# Nanobody design against a Streptomycetaceae cyclodipeptide synthase

Target, cyclodipeptide synthase: MSRVRNSAPPLAGVDDPPGDAAPDTPGASGFRVEGLDLHDPRLAERYGTLVLGLSPFNSFYSTQTVTDLCQSAAASFSDVHVVLPGAPESALRYISAGKTPRHAVQRSKRVIHTMRNVARRTLADCGVPDTDERVHVMTRFASHPRYQKSRARIENAYRTQAPMREAVHAMTRTALATSTDSEPSPAQIEINTRYIFAEAPLLLDAAGMLARPSALFVYHRRVPVYDVVAAGRIPGLAVGAGHALSVLTDERNDRGDDDSR

Starting nanobody, numbered sequentially along the chain: QVQLVESGGGLVQAGGSLRLSCAASGSISSNSYMGWYRQAPGKQRELVAAILFNRYIEYADSVKGRFTLSRDNAKNTVYLQMNSLKPEDTAVYYCNVDELDDYWGQGTQVTVSS

Predicted structure:
Amino acid sequence: MSRVRNSAPPLAGVDDPPGDAAPDTPGASGFRVEGLDLHDPRLAERYGTLVLGLSPFNSFYSTQTVTDLCQSAAASFSDVHVVLPGAPESALRYISAGKTPRHAVQRSKRVIHTMRNVARRTLADCGVPDTDERVHVMTRFASHPRYQKSRARIENAYRTQAPMREAVHAMTRTALATSTDSEPSPAQIEINTRYIFAEAPLLLDAAGMLARPSALFVYHRRVPVYDVVAAGRIPGLAVGAGHALSVLTDERNDRGDDDSR
Amino acid sequence: QVQLVESGGGLVQAGGSLRLSCAASGSISSNSYMGWYRQAPGKQRELVAAILFNRYIEYADSVKGRFTLSRDNAKNTVYLQMNSLKPEDTAVYYCNVDELDDYWGQGTQVTVSS
Repeated sequence: MSRVRNSAPPLAGVDDPPGDAAPDTPGASGFRVEGLDLHDPRLAERYGTLVLGLSPFNSFYSTQTVTDLCQSAAASFSDVHVVLPGAPESALRYISAGKTPRHAVQRSKRVIHTMRNVARRTLADCGVPDTDERVHVMTRFASHPRYQKSRARIENAYRTQAPMREAVHAMTRTALATSTDSEPSPAQIEINTRYIFAEAPLLLDAAGMLARPSALFVYHRRVPVYDVVAAGRIPGLAVGAGHALSVLTDERNDRGDDDSR
Repeated sequence: QVQLVESGGGLVQAGGSLRLSCAASGSISSNSYMGWYRQAPGKQRELVAAILFNRYIEYADSVKGRFTLSRDNAKNTVYLQMNSLKPEDTAVYYCNVDELDDYWGQGTQVTVSS
């Protein structure tokens, strides 16, 4: 398999298709990570484990996109995991939009459960074993000692270090912007940071949380908390050993073909 | 994988008080939505009180001012203090933890005699 990517100069001739890899090479997935198509075998060689960060609160993760993404992941990685937000933390967004606690939790459960079932079913149909142990809702980690330690350090950095506080607030504003046109109040920002704190240990260290030597976590947008920690700007925090987070882009429709699908 | 153990029900005269408790064990977050529902004979089960994030407490209108819900996170336990009880409070009271999956207790009978 001759598609190669790193920071080296352009790989002339590497995409020559008539070569010795054609029968075993899956077609392009249309999803790109680190400048490579998700089916590029260099990703699986480098990381070993793929973690899909899914969100039922963003239109990027339609049912069809989740299905296609899980299929592509299963075709390319032998070790695939999915991570979904927790219902209690997700309910905070609906409470900020005016729902009662009960309705906010019910709404959150419905959308998370639906996406979890799509992910589980799709991975199982692709032959991935033990999908109950591979599709995670973040509340599963609440009693995990490594998660608890990481979360405590993240929350302390939020309280004591401006770059972390700014990164958390940026992510919180982005999460709330999908809910209203209104500027969020300071109180809404404060309570909704808990959604970010629930996710952050996995965003920084899914490899460690899953007990894997390495993992590539993919998400559809930049993660400011990851960026500032990876840049070394937050003393006392580091990205987990063997862990990386990268932006997943959808290029399935970039050829100018407008056929309905 | 979450188990709920309820206690504190019984028979009491109108105007009296009872305190229900529900201890949760297993993998449960202190942030989980947890509380009490009740069901009288021939009626649908209804929310009595529940708490989310130790901050958002919701009460049924019929119990506001008389019932107080509290949570002890160290023990994973919620308490329902029921004061000024009325015959219409007679029901089976069920503890509930409402995460991705619903978990319910076995129910405890509260009977308020007139």

All structures and binding outcomes here are computational predictions, not measurements.

1. The first candidate makes the edit Ser27Thr in the binder's CDR1, where serine grazes target Ser143. The edit is predicted to be neutral, and the starting design remains the running best. Threonine only brushes target Thr139, Arg140 and Ser143, probably too lightly to matter.

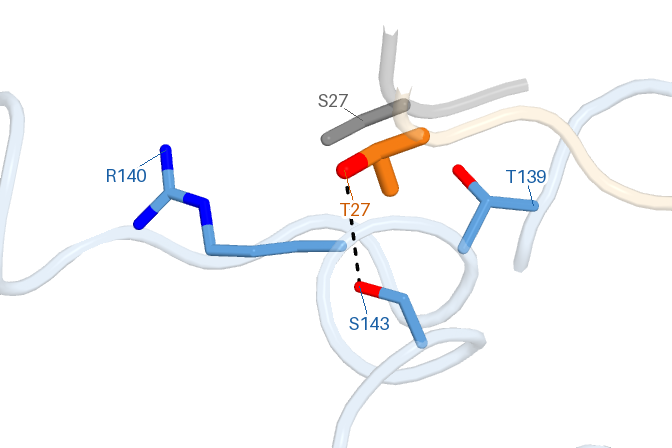
Ser27Thr beside target Thr139, Arg140 and Ser143, with the old side chain gray, the new one orange and target residues blue. In every panel, a dashed line is a polar contact in that particular model; some don't hold up in repeat predictions, and the text doesn't count them.

2. Ser29Trp in CDR1 comes with Tyr56Phe in CDR2. Ser29 skims target Ala142, while Tyr56 rests against target Ile95, Pro101 and Ile191. The candidate outperforms the running best in silico and replaces it. Phe56 keeps those contacts and adds target Leu92, binder Glu58 now meets target Pro101, and Trp29 finds no stable partner. Removing the hydroxyl plausibly suits this hydrophobic patch, but neither edit can be credited alone.

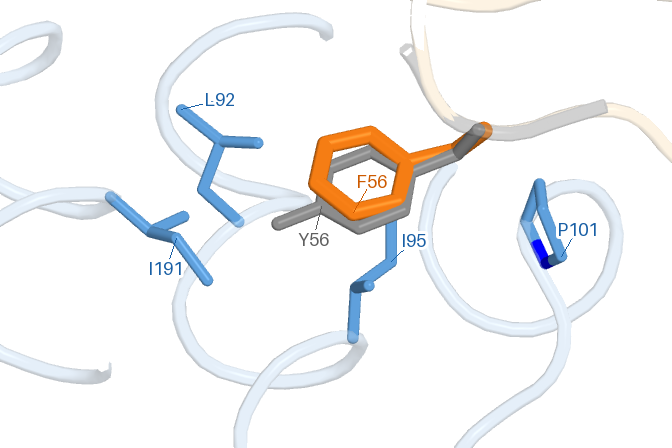
Tyr56Phe among target Leu92, Ile95, Pro101 and Ile191.

3. Asp102Glu lengthens a CDR3 side chain that forms a salt bridge with target Lys109. Predicted affinity is about unchanged, and the edit is not kept. Glutamate preserves the bridge, suggesting that either acid serves, although binder Glu99 loses its backbone hydrogen bond to the same lysine.

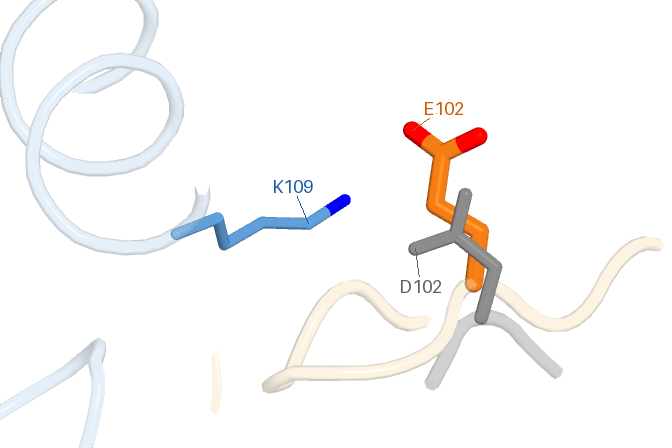
Asp102Glu beside target Lys109.

4. Tyr33Asp in CDR1 is paired with Glu58Ile in CDR2. Tyr33 lies against target Pro101, Arg102 and Val105; Glu58 contacts the first two and hydrogen-bonds to the Arg102 backbone. Predicted binding is far weaker, and both edits are dropped. The binder can no longer be placed reliably. Losing aromatic packing, the hydrogen bond or both could be responsible.

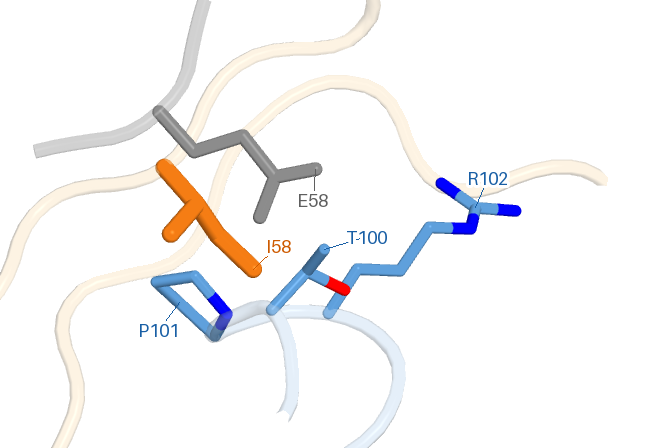
Glu58Ile near target Thr100, Pro101 and Arg102.

5. Leu100Phe enlarges a CDR3 residue nestled among target Lys109, Ile112, His113, Arg116 and Val137. The candidate roughly matches the running best in silico, so leucine stays. Phenylalanine retains every partner except Lys109. This largely helical surface seems to accept a bigger hydrophobic group without rewarding it.

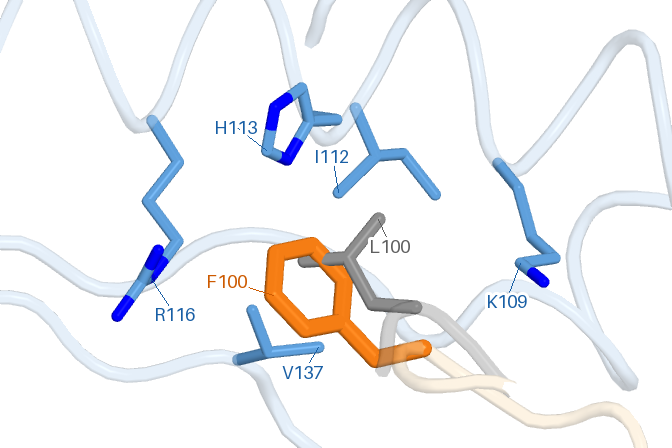
Leu100Phe with target Lys109, Ile112, His113, Arg116 and Val137.

6. Phe56Leu replaces the binder ring that covers target Leu92, Ile95, Pro101 and Ile191. Predicted affinity decreases, and phenylalanine is retained. Leucine reaches only the two isoleucines, and binder Glu58 also loses contact with target Pro101. Hydrophobicity alone appears insufficient, since the smaller side chain spans less of the patch.

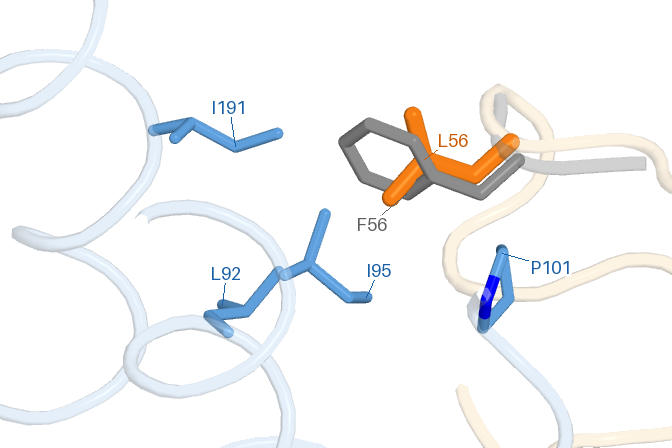
Phe56Leu among target Leu92, Ile95, Pro101 and Ile191.

7. Ser27Tyr and Phe56Ser are made together. In the running best, Ser27 sits against target Ser143, and Phe56 against target Leu92, Ile95, Pro101 and Ile191. This candidate is predicted to bind far worse and is set aside. No dependable binding arrangement emerges. Loss of the ring at position 56 is a plausible cause given candidate 6, though Tyr27 may contribute.

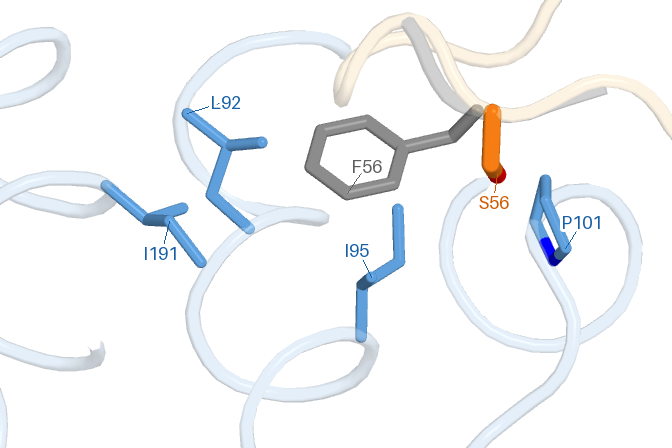
Phe56Ser laid onto the earlier design's pose, with target Leu92, Ile95, Pro101 and Ile191.

8. Ser27Asn puts an amide in place of the binder hydroxyl next to target Ser143. Predicted binding is essentially the same, and serine stays. Asparagine makes only glancing contact with target Ala142 and Gln148. Like threonine, it suggests a peripheral position that tolerates small polar residues.

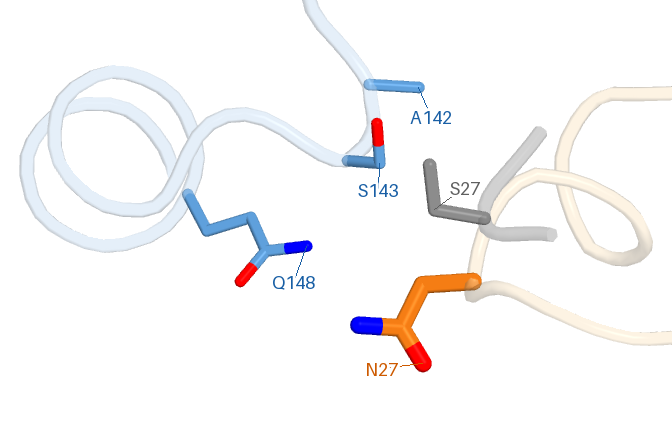
Ser27Asn near target Ala142, Ser143 and Gln148.

9. Arg55Val removes a CDR2 arginine that forms a salt bridge with target Glu190, touches target Ile191 and lies near the like charge of target Arg194. The edit is predicted to be deleterious and is discarded. Valine keeps only the Ile191 contact, while binder Phe53 gains a backbone hydrogen bond to Arg194. The lost bridge probably outweighs both that bond and any relief from repulsion.

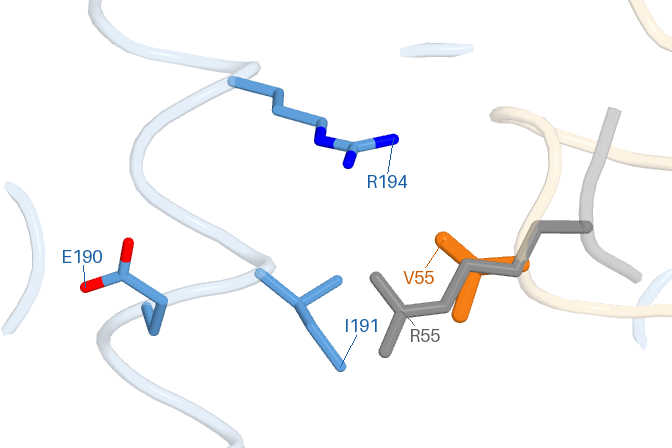
Arg55Val beside target Glu190, Ile191 and Arg194.

10. Asp101Pro alters a CDR3 residue that forms salt bridges with target Arg116 and Arg140. Predicted affinity holds about level, and the running best stands. Proline has no lasting target contact, and binder Leu100 loses its packing against target His113. The contacts do not explain why these losses cost so little.

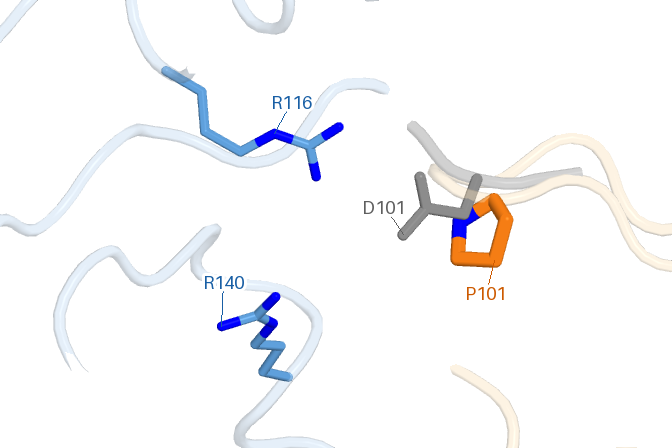
Asp101Pro with target Arg116 and Arg140.

11. Asp101Val replaces the same binder aspartate, paired with target Arg116 and Arg140, with a branched hydrophobic residue. The candidate underperforms in silico and is not carried forward. Valine, like proline, makes no consistent contact, so the missing bridges cannot be the whole explanation. Proline may compensate by restraining the loop in a way valine cannot.

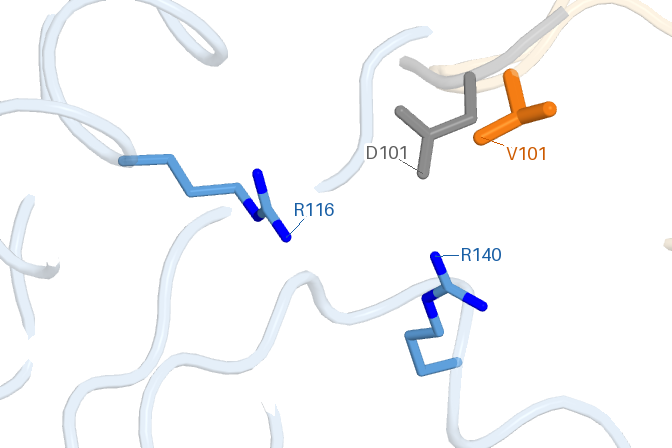
Asp101Val with target Arg116 and Arg140.

12. Glu58Thr and Asp101Leu remove two binder acids. Glu58 touches target Pro101 and Arg102 and hydrogen-bonds to the latter's backbone, while Asp101 pairs with target Arg116 and Arg140. Predicted affinity decreases sharply, so both acids stay. The modelled complex is too uncertain to assign contacts. Threonine may be too short to reach the target backbone, but its effect cannot be separated from leucine's.

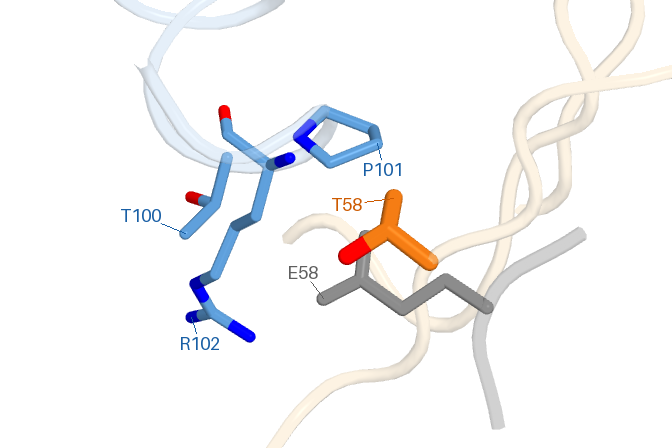
Glu58Thr near target Thr100, Pro101 and Arg102.

13. Tyr33Phe takes the hydroxyl off the CDR1 ring lying against target Pro101, Arg102 and Val105. Predicted binding is stronger, and this candidate becomes the running best. Phenylalanine keeps all three contacts, and binder Glu58 gains one with target Thr100. The ring likely supplies the useful packing, whereas a hydroxyl with no evident partner may be costly to bury.

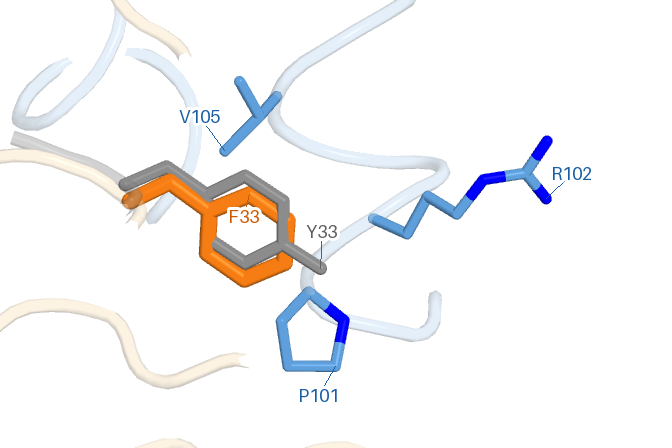
Tyr33Phe against target Pro101, Arg102 and Val105.

14. Ile57Leu reshapes a CDR2 side chain that only just reaches target Pro101. The edit is predicted to be neutral and is not adopted. Leucine's contact is equally marginal, which may explain the tolerance. Binder Glu58 gains a salt bridge with target Arg102, without evident benefit.

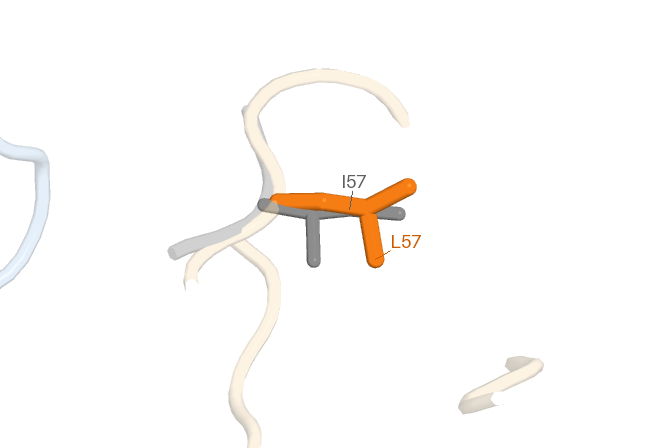
Ile57Leu, with no target residue close enough to be drawn.

15. Glu58Lys reverses the charge of a binder residue that rests on target Thr100 and Pro101 and hydrogen-bonds to Thr100 and the backbone of target Arg102. The candidate underperforms severely in silico, and glutamate is retained. No trustworthy placement of the binder is found. Lysine's side chain cannot accept hydrogen bonds and would bring positive charge near Arg102, both likely penalties.

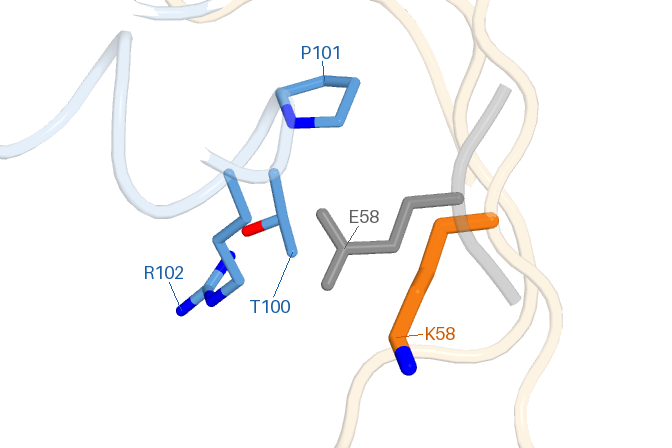
Glu58Lys near target Thr100, Pro101 and Arg102.

16. Phe33Asn substitutes a small polar group for the binder ring on target Pro101, Arg102 and Val105. The edit is predicted to be strongly deleterious and is dropped. Asparagine merely grazes target Pro88 and Val105. Binder Leu52 loses target Pro88, binder Phe53 loses target Glu89 and Arg194, and binder Trp29 picks up target Ala87, Pro88 and Glu89. These wider shifts suggest that the ring helps seat CDR2 as well.

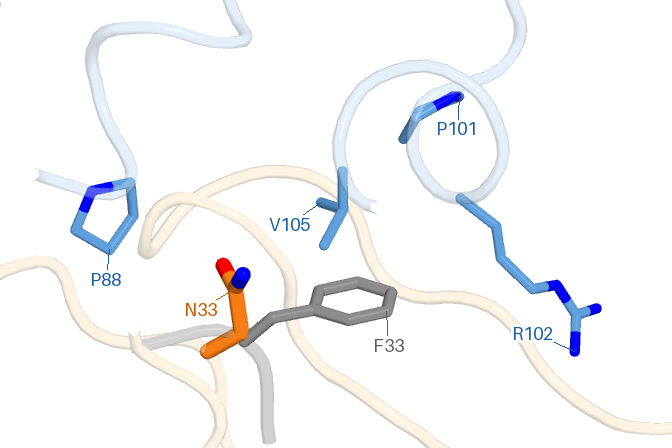
Phe33Asn with target Pro88, Pro101, Arg102 and Val105.

17. Asp98Ser removes a CDR3 charge that forms a salt bridge with target Lys109. The candidate is predicted to bind better and becomes the running best. Serine hydrogen-bonds to Lys109, binder Glu99 loses its backbone bond to that lysine, and binder Ser27 gains a hydrogen bond to target Ser143. With binder Asp102 already pairing with Lys109, a neutral partner may ease charge crowding in this acidic loop.

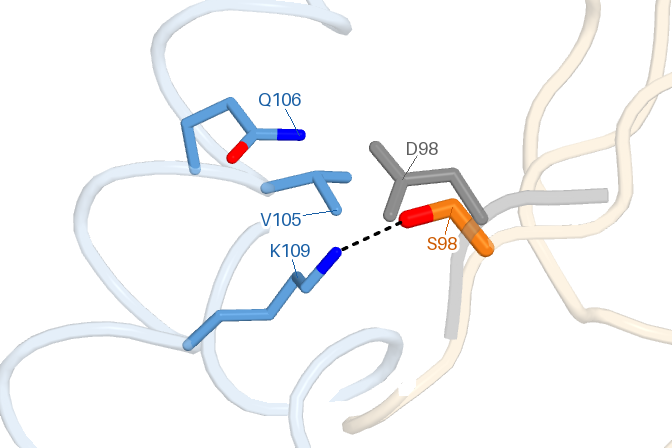
Asp98Ser beside target Val105, Gln106 and Lys109.

The overall best design is candidate 17, which carries Ser29Trp, Tyr33Phe, Tyr56Phe and Asp98Ser. It has a confidently modelled interface and is predicted to bind far better than the starting nanobody.

Final sequence: QVQLVESGGGLVQAGGSLRLSCAASGSIWSNSFMGWYRQAPGKQRELVAAILFNRFIEYADSVKGRFTLSRDNAKNTVYLQMNSLKPEDTAVYYCNVSELDDYWGQGTQVTVSS

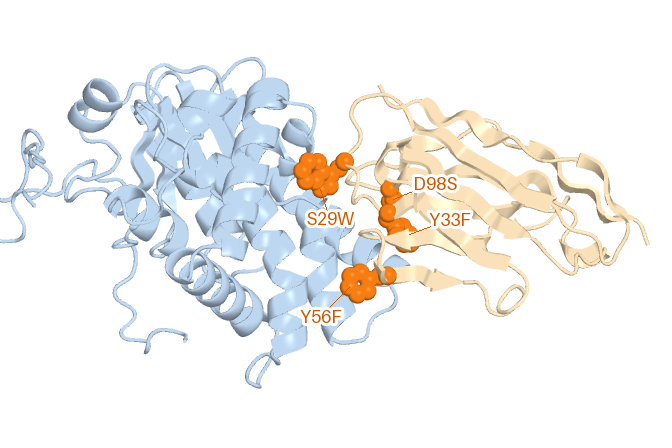
The final complex, with the target pale blue, the binder pale orange and side chains that differ from the start as orange spheres.

Against this target, the predictions favor phenylalanine at binder position 33, against target Pro101, Arg102 and Val105, and an aromatic ring at 56, against target Leu92, Ile95 and Ile191. Binder Leu52 and Phe53 extend this packing around target Pro88, though neither is varied. Binder position 100 takes leucine or phenylalanine against target Ile112 and Val137. In the final model, binder Trp29 hydrogen-bonds to target Glu89 and contacts target Ala142, Tyr147 and Arg151, but its own contribution is untested.

Around this core, the predictions favor binder Glu58 at target Arg102, binder Arg55 opposite target Glu190, and binder Ser98 plus an acid at 102 facing target Lys109. Conservative edits at binder positions 27 and 57 make little difference. The edits to avoid, by predicted affinity, are those that remove the ring at 33 or 56, put lysine at 58, or place valine at 55 or 101.